# A helical minibinder against a bacterial peptidyl-prolyl cis-trans isomerase

The starting design was a 72-residue, four-helix minibinder that lay against a bacterial peptidyl-prolyl cis-trans isomerase, chiefly through its second helix and the following loop. All structures and outcomes here were computed, not measured, with binding predicted from a model's assessment of the interface.

Target sequence: MSRQKLPSGLKIKDTQVGTGAVAERGKLVTIHYRCWQNKGESCGNSHETGQPYSFILGRRQAIAGLEYGVEGMKIGGIRQIVVSPHLAYGKNKVAGLPANAALRFEIELLNIQSPDPHQIPTTK

Starting binder sequence: EEEEEEERFEEKLEEFIEAVERLERRGESPAAIQRIHDLSMALGAPLTLKQVRAMSRDELRAFFRSVFEQQQ

From helix 2, binder M41 reached into a hydrophobic pocket formed by target Y33, Y53, A62, I63, L66 and F105, while binder Q34, H37 and D38 made hydrogen bonds nearby. In the loop, binder P46 rested against target C35, C43, I63 and L103. Helices 3 and 4 met the target loop bearing N92 and V94, and E5 on helix 1 formed a salt bridge with target R60.

Each variant was made from, and compared with, the best design so far, called the template. Mutations always refer to the binder.

## Helix 2 and helix 4

M41G+F63I ranked far worse than the starting design, and the model could not place it with confidence. Glycine removed the side chain that had filled the hydrophobic pocket, and it also tends to destabilize helices. Isoleucine replaced a ring that had lain against target Y89, N92 and V94. An emptied pocket was a plausible cause, but the two mutations were not separated.

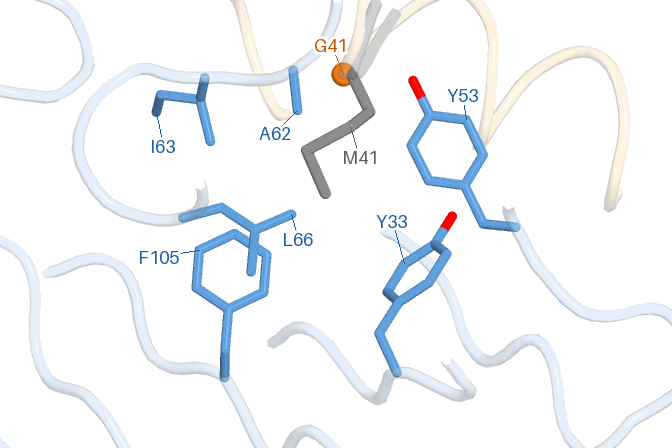
M41G laid onto the earlier design's pose near target Y33, Y53, I63 and F105, with the old side chain in gray, the new residue in orange and target residues in blue. Each close-up shows one of several predicted models, with close polar atoms joined by dashes; the text follows the consensus of the predictions, so the two can differ.

F63L alone left the ranking about the same. Leucine kept the contacts with target N92 and V94 but no longer reached Y89, and farther away binder H37 took over from D38 in hydrogen bonding to target Y33. This helix 4 position apparently did not need an aromatic ring.

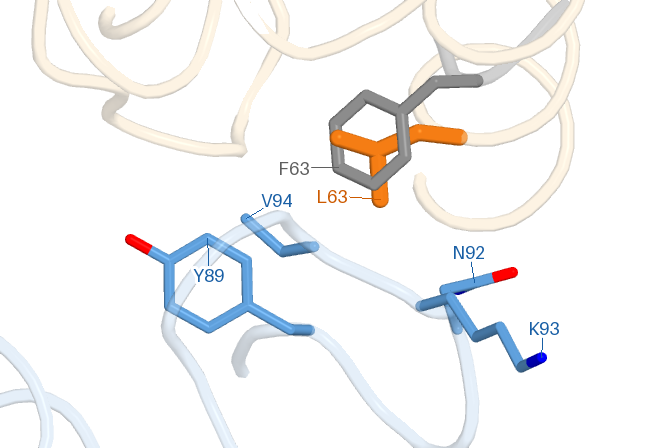
F63L beside target Y89, N92, K93 and V94.

H37F came out ahead in the prediction and became the template. Histidine had touched target C43 and G44 and made a hydrogen bond to the C43 backbone. Phenylalanine gave up that bond but extended the packing to target Y33 and C35, suggesting that this largely nonpolar patch was better served by a hydrophobic ring. Binder P46 meanwhile lost its contacts with target C35, Q37 and C43 and packed against Y89.

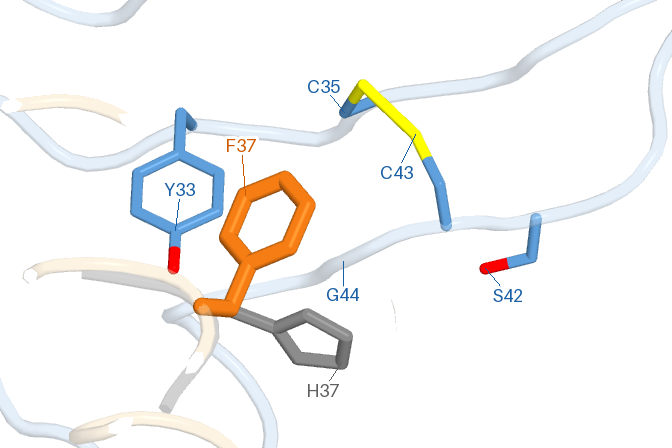
H37F among target Y33, C35, C43 and G44.

F68Y made no appreciable difference by the score. The phenylalanine on helix 4 had only grazed target R60, and tyrosine made no lasting contact, so the added hydroxyl had no evident partner.

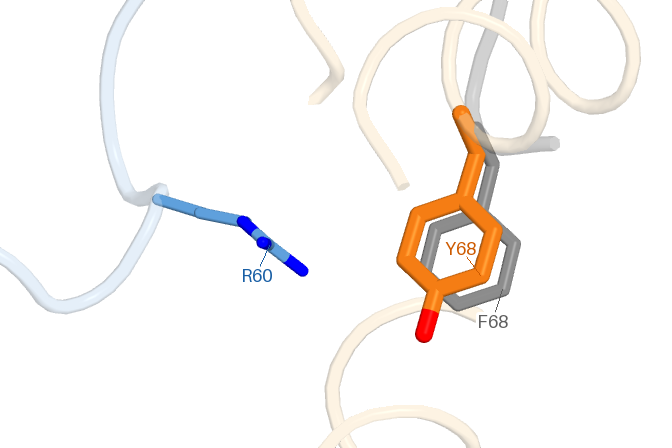
F68Y near target R60.

## The loop and the rim of the site

P46A ranked level with the template, which was retained. Proline had packed against target I63, Y89 and L103, with a backbone hydrogen bond to Y89. Alanine kept only the I63 contact, but its backbone, which has the amide hydrogen that proline lacks, bonded to that of target A88. Binder L47 also settled against target Y89, while the salt bridge from binder E5 to target R60 lapsed. Gains and losses seemed to cancel.

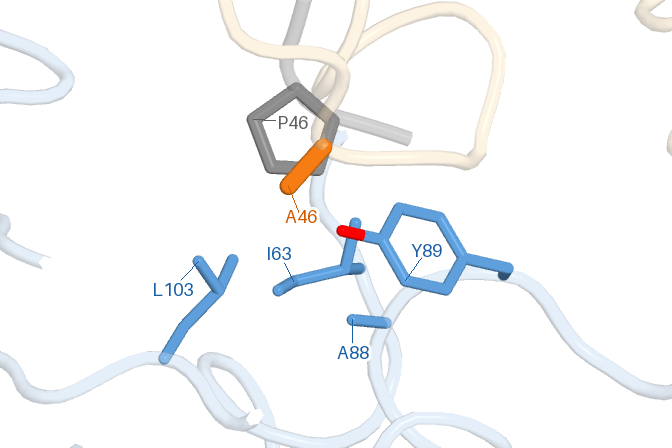
P46A with target I63, A88, Y89 and L103.

With V67T, the prediction was essentially unchanged. Threonine turned a marginal contact between helix 4 and target N92 into a hydrogen bond. Such a bond may add little when it merely replaces bonds to water.

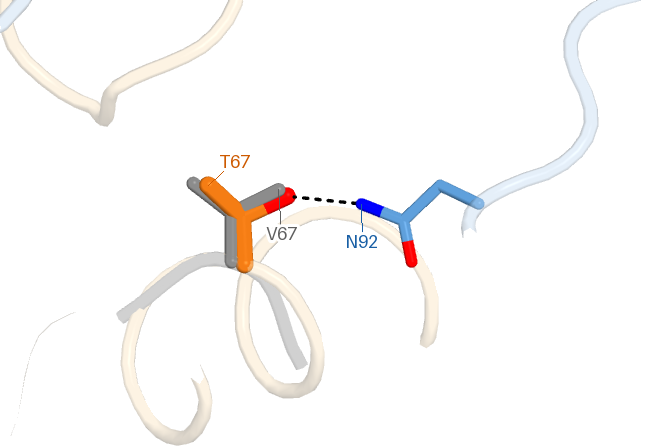
V67T next to target N92.

A31H likewise ranked about even. On helix 2, alanine had scarcely reached target T49, whereas histidine lay against both T49 and Q51 of the target. Extra contact at this polar rim brought no predicted benefit.

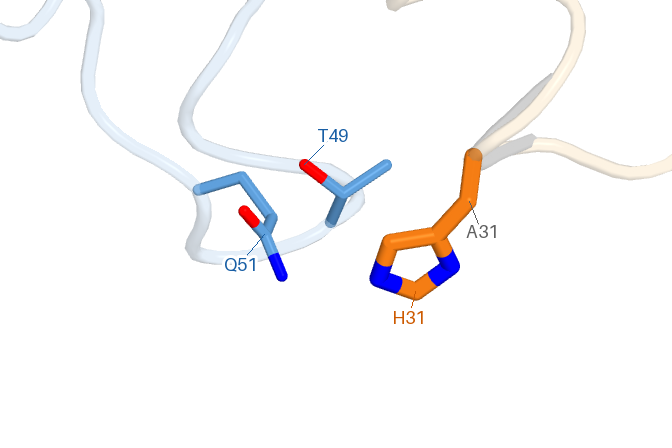
A31H beside target T49 and Q51.

P30F+A42I underperformed in silico. Binder position 30 only brushed target T49 with either residue. At position 42, also on helix 2, alanine had lightly touched target Y53, R60, Q61 and A62, and isoleucine packed against Y53 and Q61. The contacts did not explain the decline, although a branched side chain might have crowded the helix, or removing proline might have altered its start.

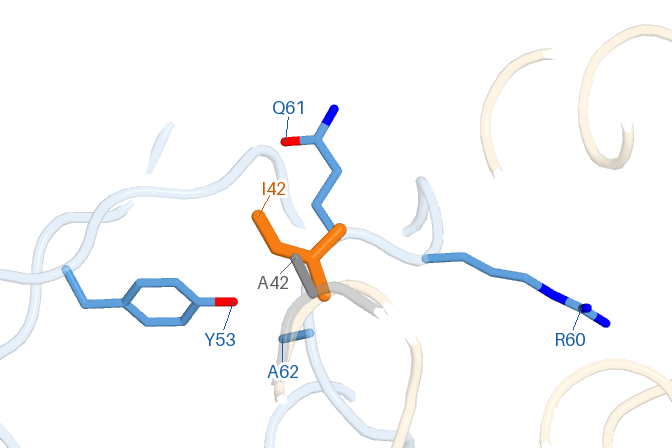
A42I with target Y53, R60, Q61 and A62.

P46E+F63L came out far behind, with no reliable binding pose. Because F63L had been tolerated on the earlier template, suspicion fell mainly on the glutamate. It would have put a charge where proline had lain among target I63, Y89 and L103, and burying an unpaired charge is costly.

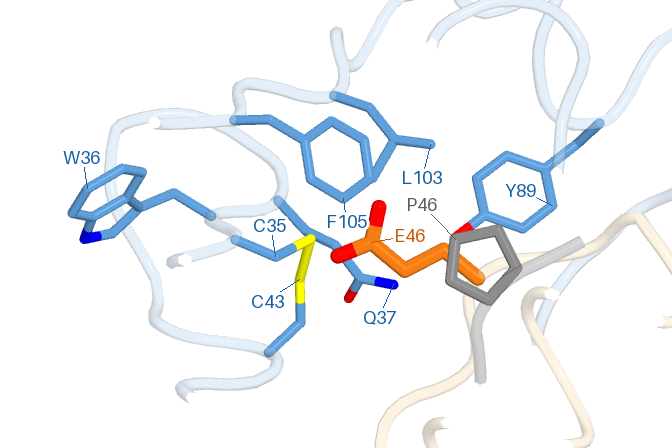
P46E laid onto the earlier design's pose near target C35, Q37, Y89 and L103.

P46K+F68A was also far inferior by the score, and its placement was uncertain. Lysine brought the opposite charge to the same hydrophobic site. Binder F68 had little contact with the target, though losing its ring could have weakened the binder's own fold. Taken together, the variants at position 46 suggested a preference for small, uncharged residues, but neither charge was tested alone.

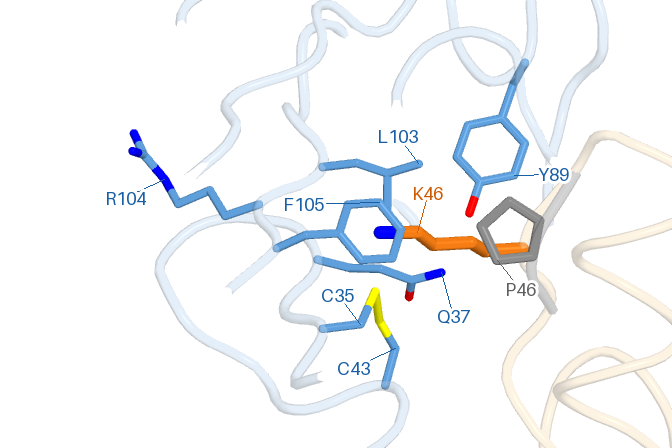
P46K laid onto the earlier design's pose near target C35, Q37, Y89 and L103.

E5S+F63W ranked far below the template and yielded no convincing complex. Serine could not maintain the salt bridge to target R60, and tryptophan added bulk against target N92 and V94. The bridge had lapsed in the P46A variant without penalty, which made crowding by tryptophan the likelier explanation, though an unproven one.

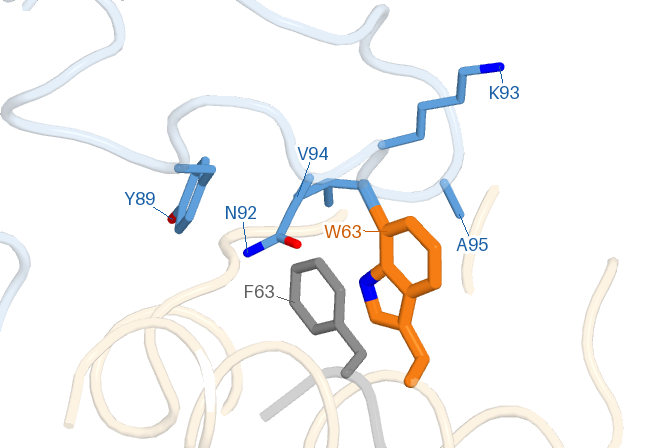
F63W beside target Y89, N92, V94 and A95.

## The central pocket and its surroundings

D38F+M41I underperformed by a wide margin, leaving the pose unresolved. Binder D38 had hydrogen bonded to target Y33 and rested on Y53, and phenylalanine could not form that bond. Binder M41 had packed against target Y33, Y53 and F105, with a backbone hydrogen bond to I63. Isoleucine is hydrophobic too, but it is shorter and branches near the backbone, so it may have fitted the pocket poorly. Either mutation could have been responsible.

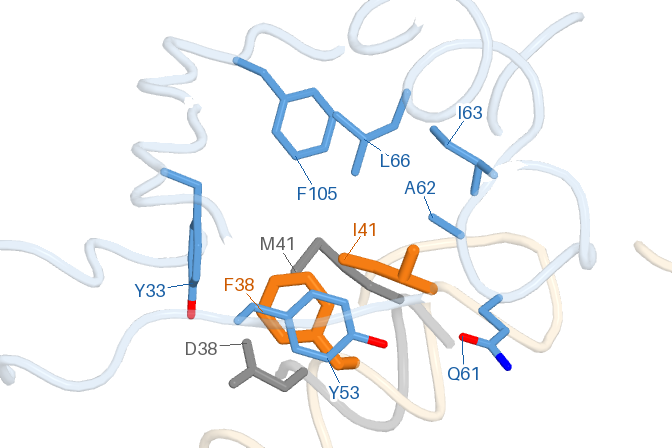
D38F+M41I with target Y33, Y53, I63, L66 and F105.

F37R fell far behind in the prediction. Arginine made no stable contact where phenylalanine had covered target Y33, C35, C43 and G44, and binder Q34 lost its hold on target S46, T49 and Q51. A long, charged side chain appeared ill suited to this patch.

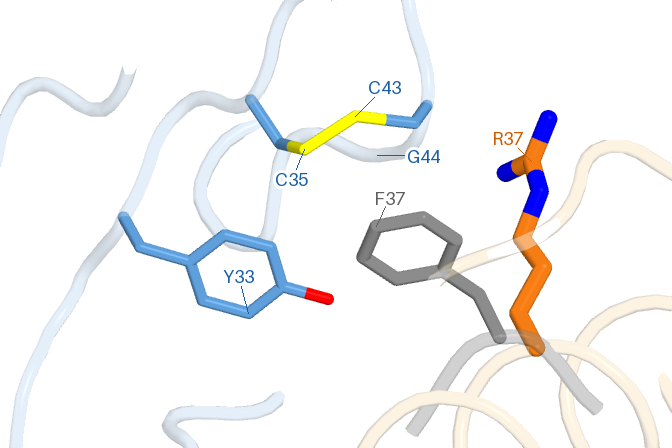
F37R near target Y33, C35, C43 and G44.

L47Y+F68L ranked far worse, and no dependable pose emerged. In the loop, leucine had packed against target V94, where the larger, more polar tyrosine may not have fitted. The second mutation removed a ring that hardly met the target but might have supported the fold, so the cause remained open.

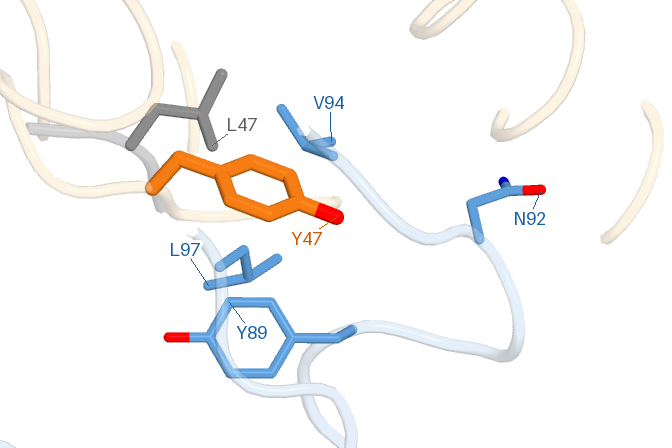
L47Y beside target Y89, N92, V94 and L97.

F37Q was greatly inferior by the score. Glutamine only skimmed target Y33, C43, G44 and N45, and the backbone hydrogen bond between binder M41 and target I63 disappeared. Since glutamine is neutral, charge alone could not account for the pattern at this position. The order of phenylalanine, then histidine, then the two flexible polar residues pointed to a flat ring, preferably a nonpolar one.

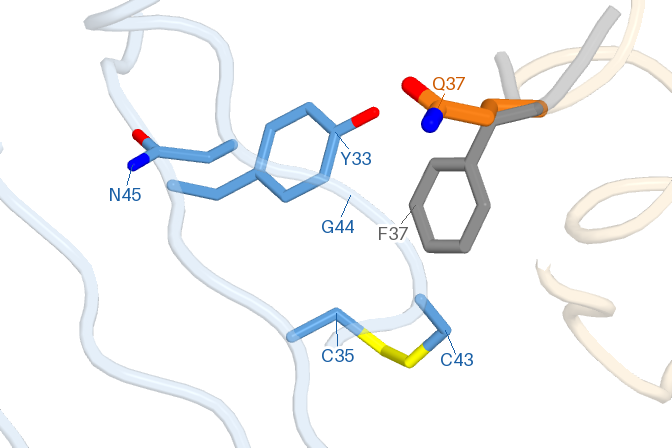
F37Q near target Y33, C35, C43, G44 and N45.

M41S+S66N came out far behind and could not be positioned confidently. Serine was too short and polar to replace methionine against target Y33, Y53 and F105, while asparagine altered the helix 4 side chain that had hydrogen bonded to target N92. Every replacement of binder M41 had now accompanied a large decline, although always alongside a second mutation.

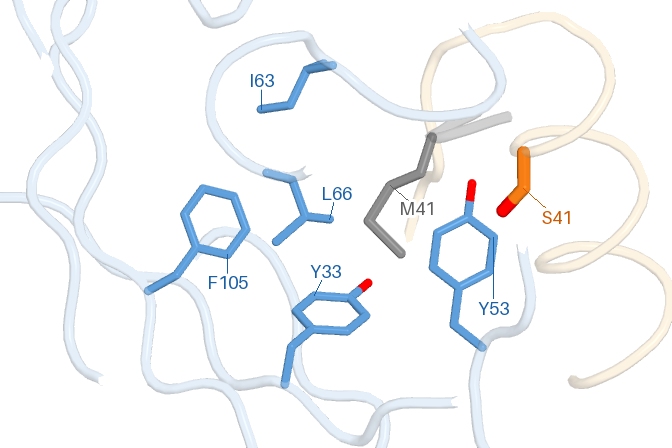
M41S with target Y33, Y53, I63, L66 and F105.

Q34K+T48K ranked worse than the template. Glutamine on helix 2 had packed against target S46 and T49 and hydrogen bonded to T49 and the backbone of target Q51. Lysine at that position only rested against target Q51. The lysine at loop position 48 kept the contact with target C43 and gained a salt bridge to target E41, but binder D38 lost its bond to target Y33. The new ion pair seemingly did not offset the lost hydrogen bonds.

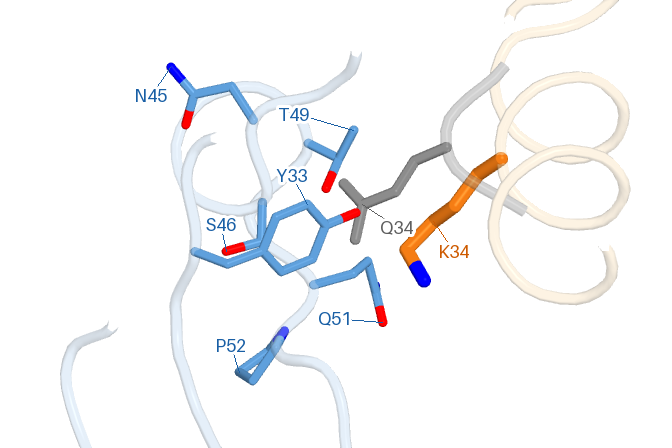
Q34K beside target S46, T49 and Q51.

R8F+P46A outperformed the template in silico and replaced it. On helix 1, arginine had made no persistent contact, whereas phenylalanine packed against target Q61, and binder E5 also came to lie against target R60. Alanine again touched target I63 and formed the backbone bond to A88, with binder L47 resting on target Y89. Since P46A alone had been neutral on the same template, R8F probably supplied the gain, alone or together with the alanine. Besides adding packing, it removed a positive charge near target R59 and R60.

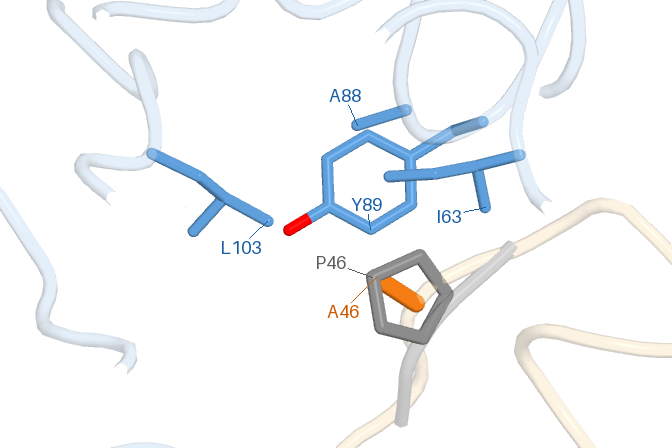
P46A, in the variant that also carried R8F, with target I63, A88, Y89 and L103.

## What the target wants from a binder

The best design overall carried R8F+H37F+P46A. It ranked far better than the starting design, and its interface was predicted with confidence.

Final binder sequence: EEEEEEEFFEEKLEEFIEAVERLERRGESPAAIQRIFDLSMALGAALTLKQVRAMSRDELRAFFRSVFEQQQ

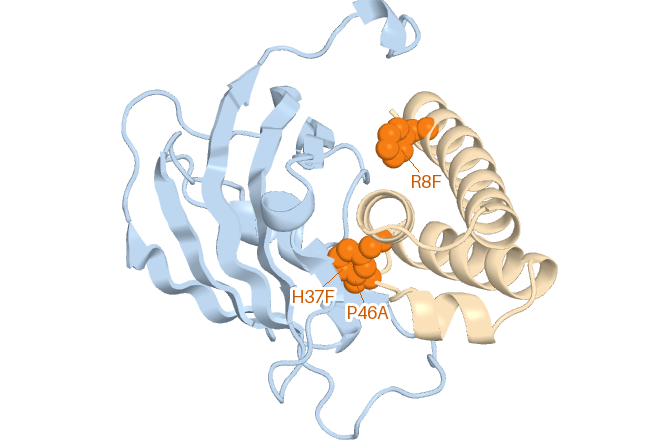
The whole final complex, with the target in pale blue, the binder in pale orange and the side chains that differed from the start as orange spheres.

At the center, the predictions favored a nonpolar aromatic ring at binder position 37, against target Y33, C35 and C43. This was the only improvement made by a single mutation. They also supported keeping the long, unbranched methionine at binder position 41, in the pocket lined by target Y33, Y53, I63, L66 and F105. In the loop, proline or alanine suited position 46, with leucine retained at 47 against target Y89 and V94.

Around this core, the favored design kept the hydrogen bonds from binder Q34 to target T49 and Q51, from binder D38 to target Y33, and from binder S66 and Q70 to target N92. Phenylalanine or leucine served at binder position 63. Helix 1 offered F8 to target Q61 and the acidic E4 and E5 to target R59 and R60.

The predictions argued most directly against arginine or glutamine at binder position 37. With less certainty, because the mutations were paired, they disfavored short or branched residues at 41, charges at 46, larger side chains at 42, 47 and 63, and the loss of hydrogen bonding at 34 and 38. Added polar contacts at the rim, as at positions 31 and 67, gave no predicted advantage.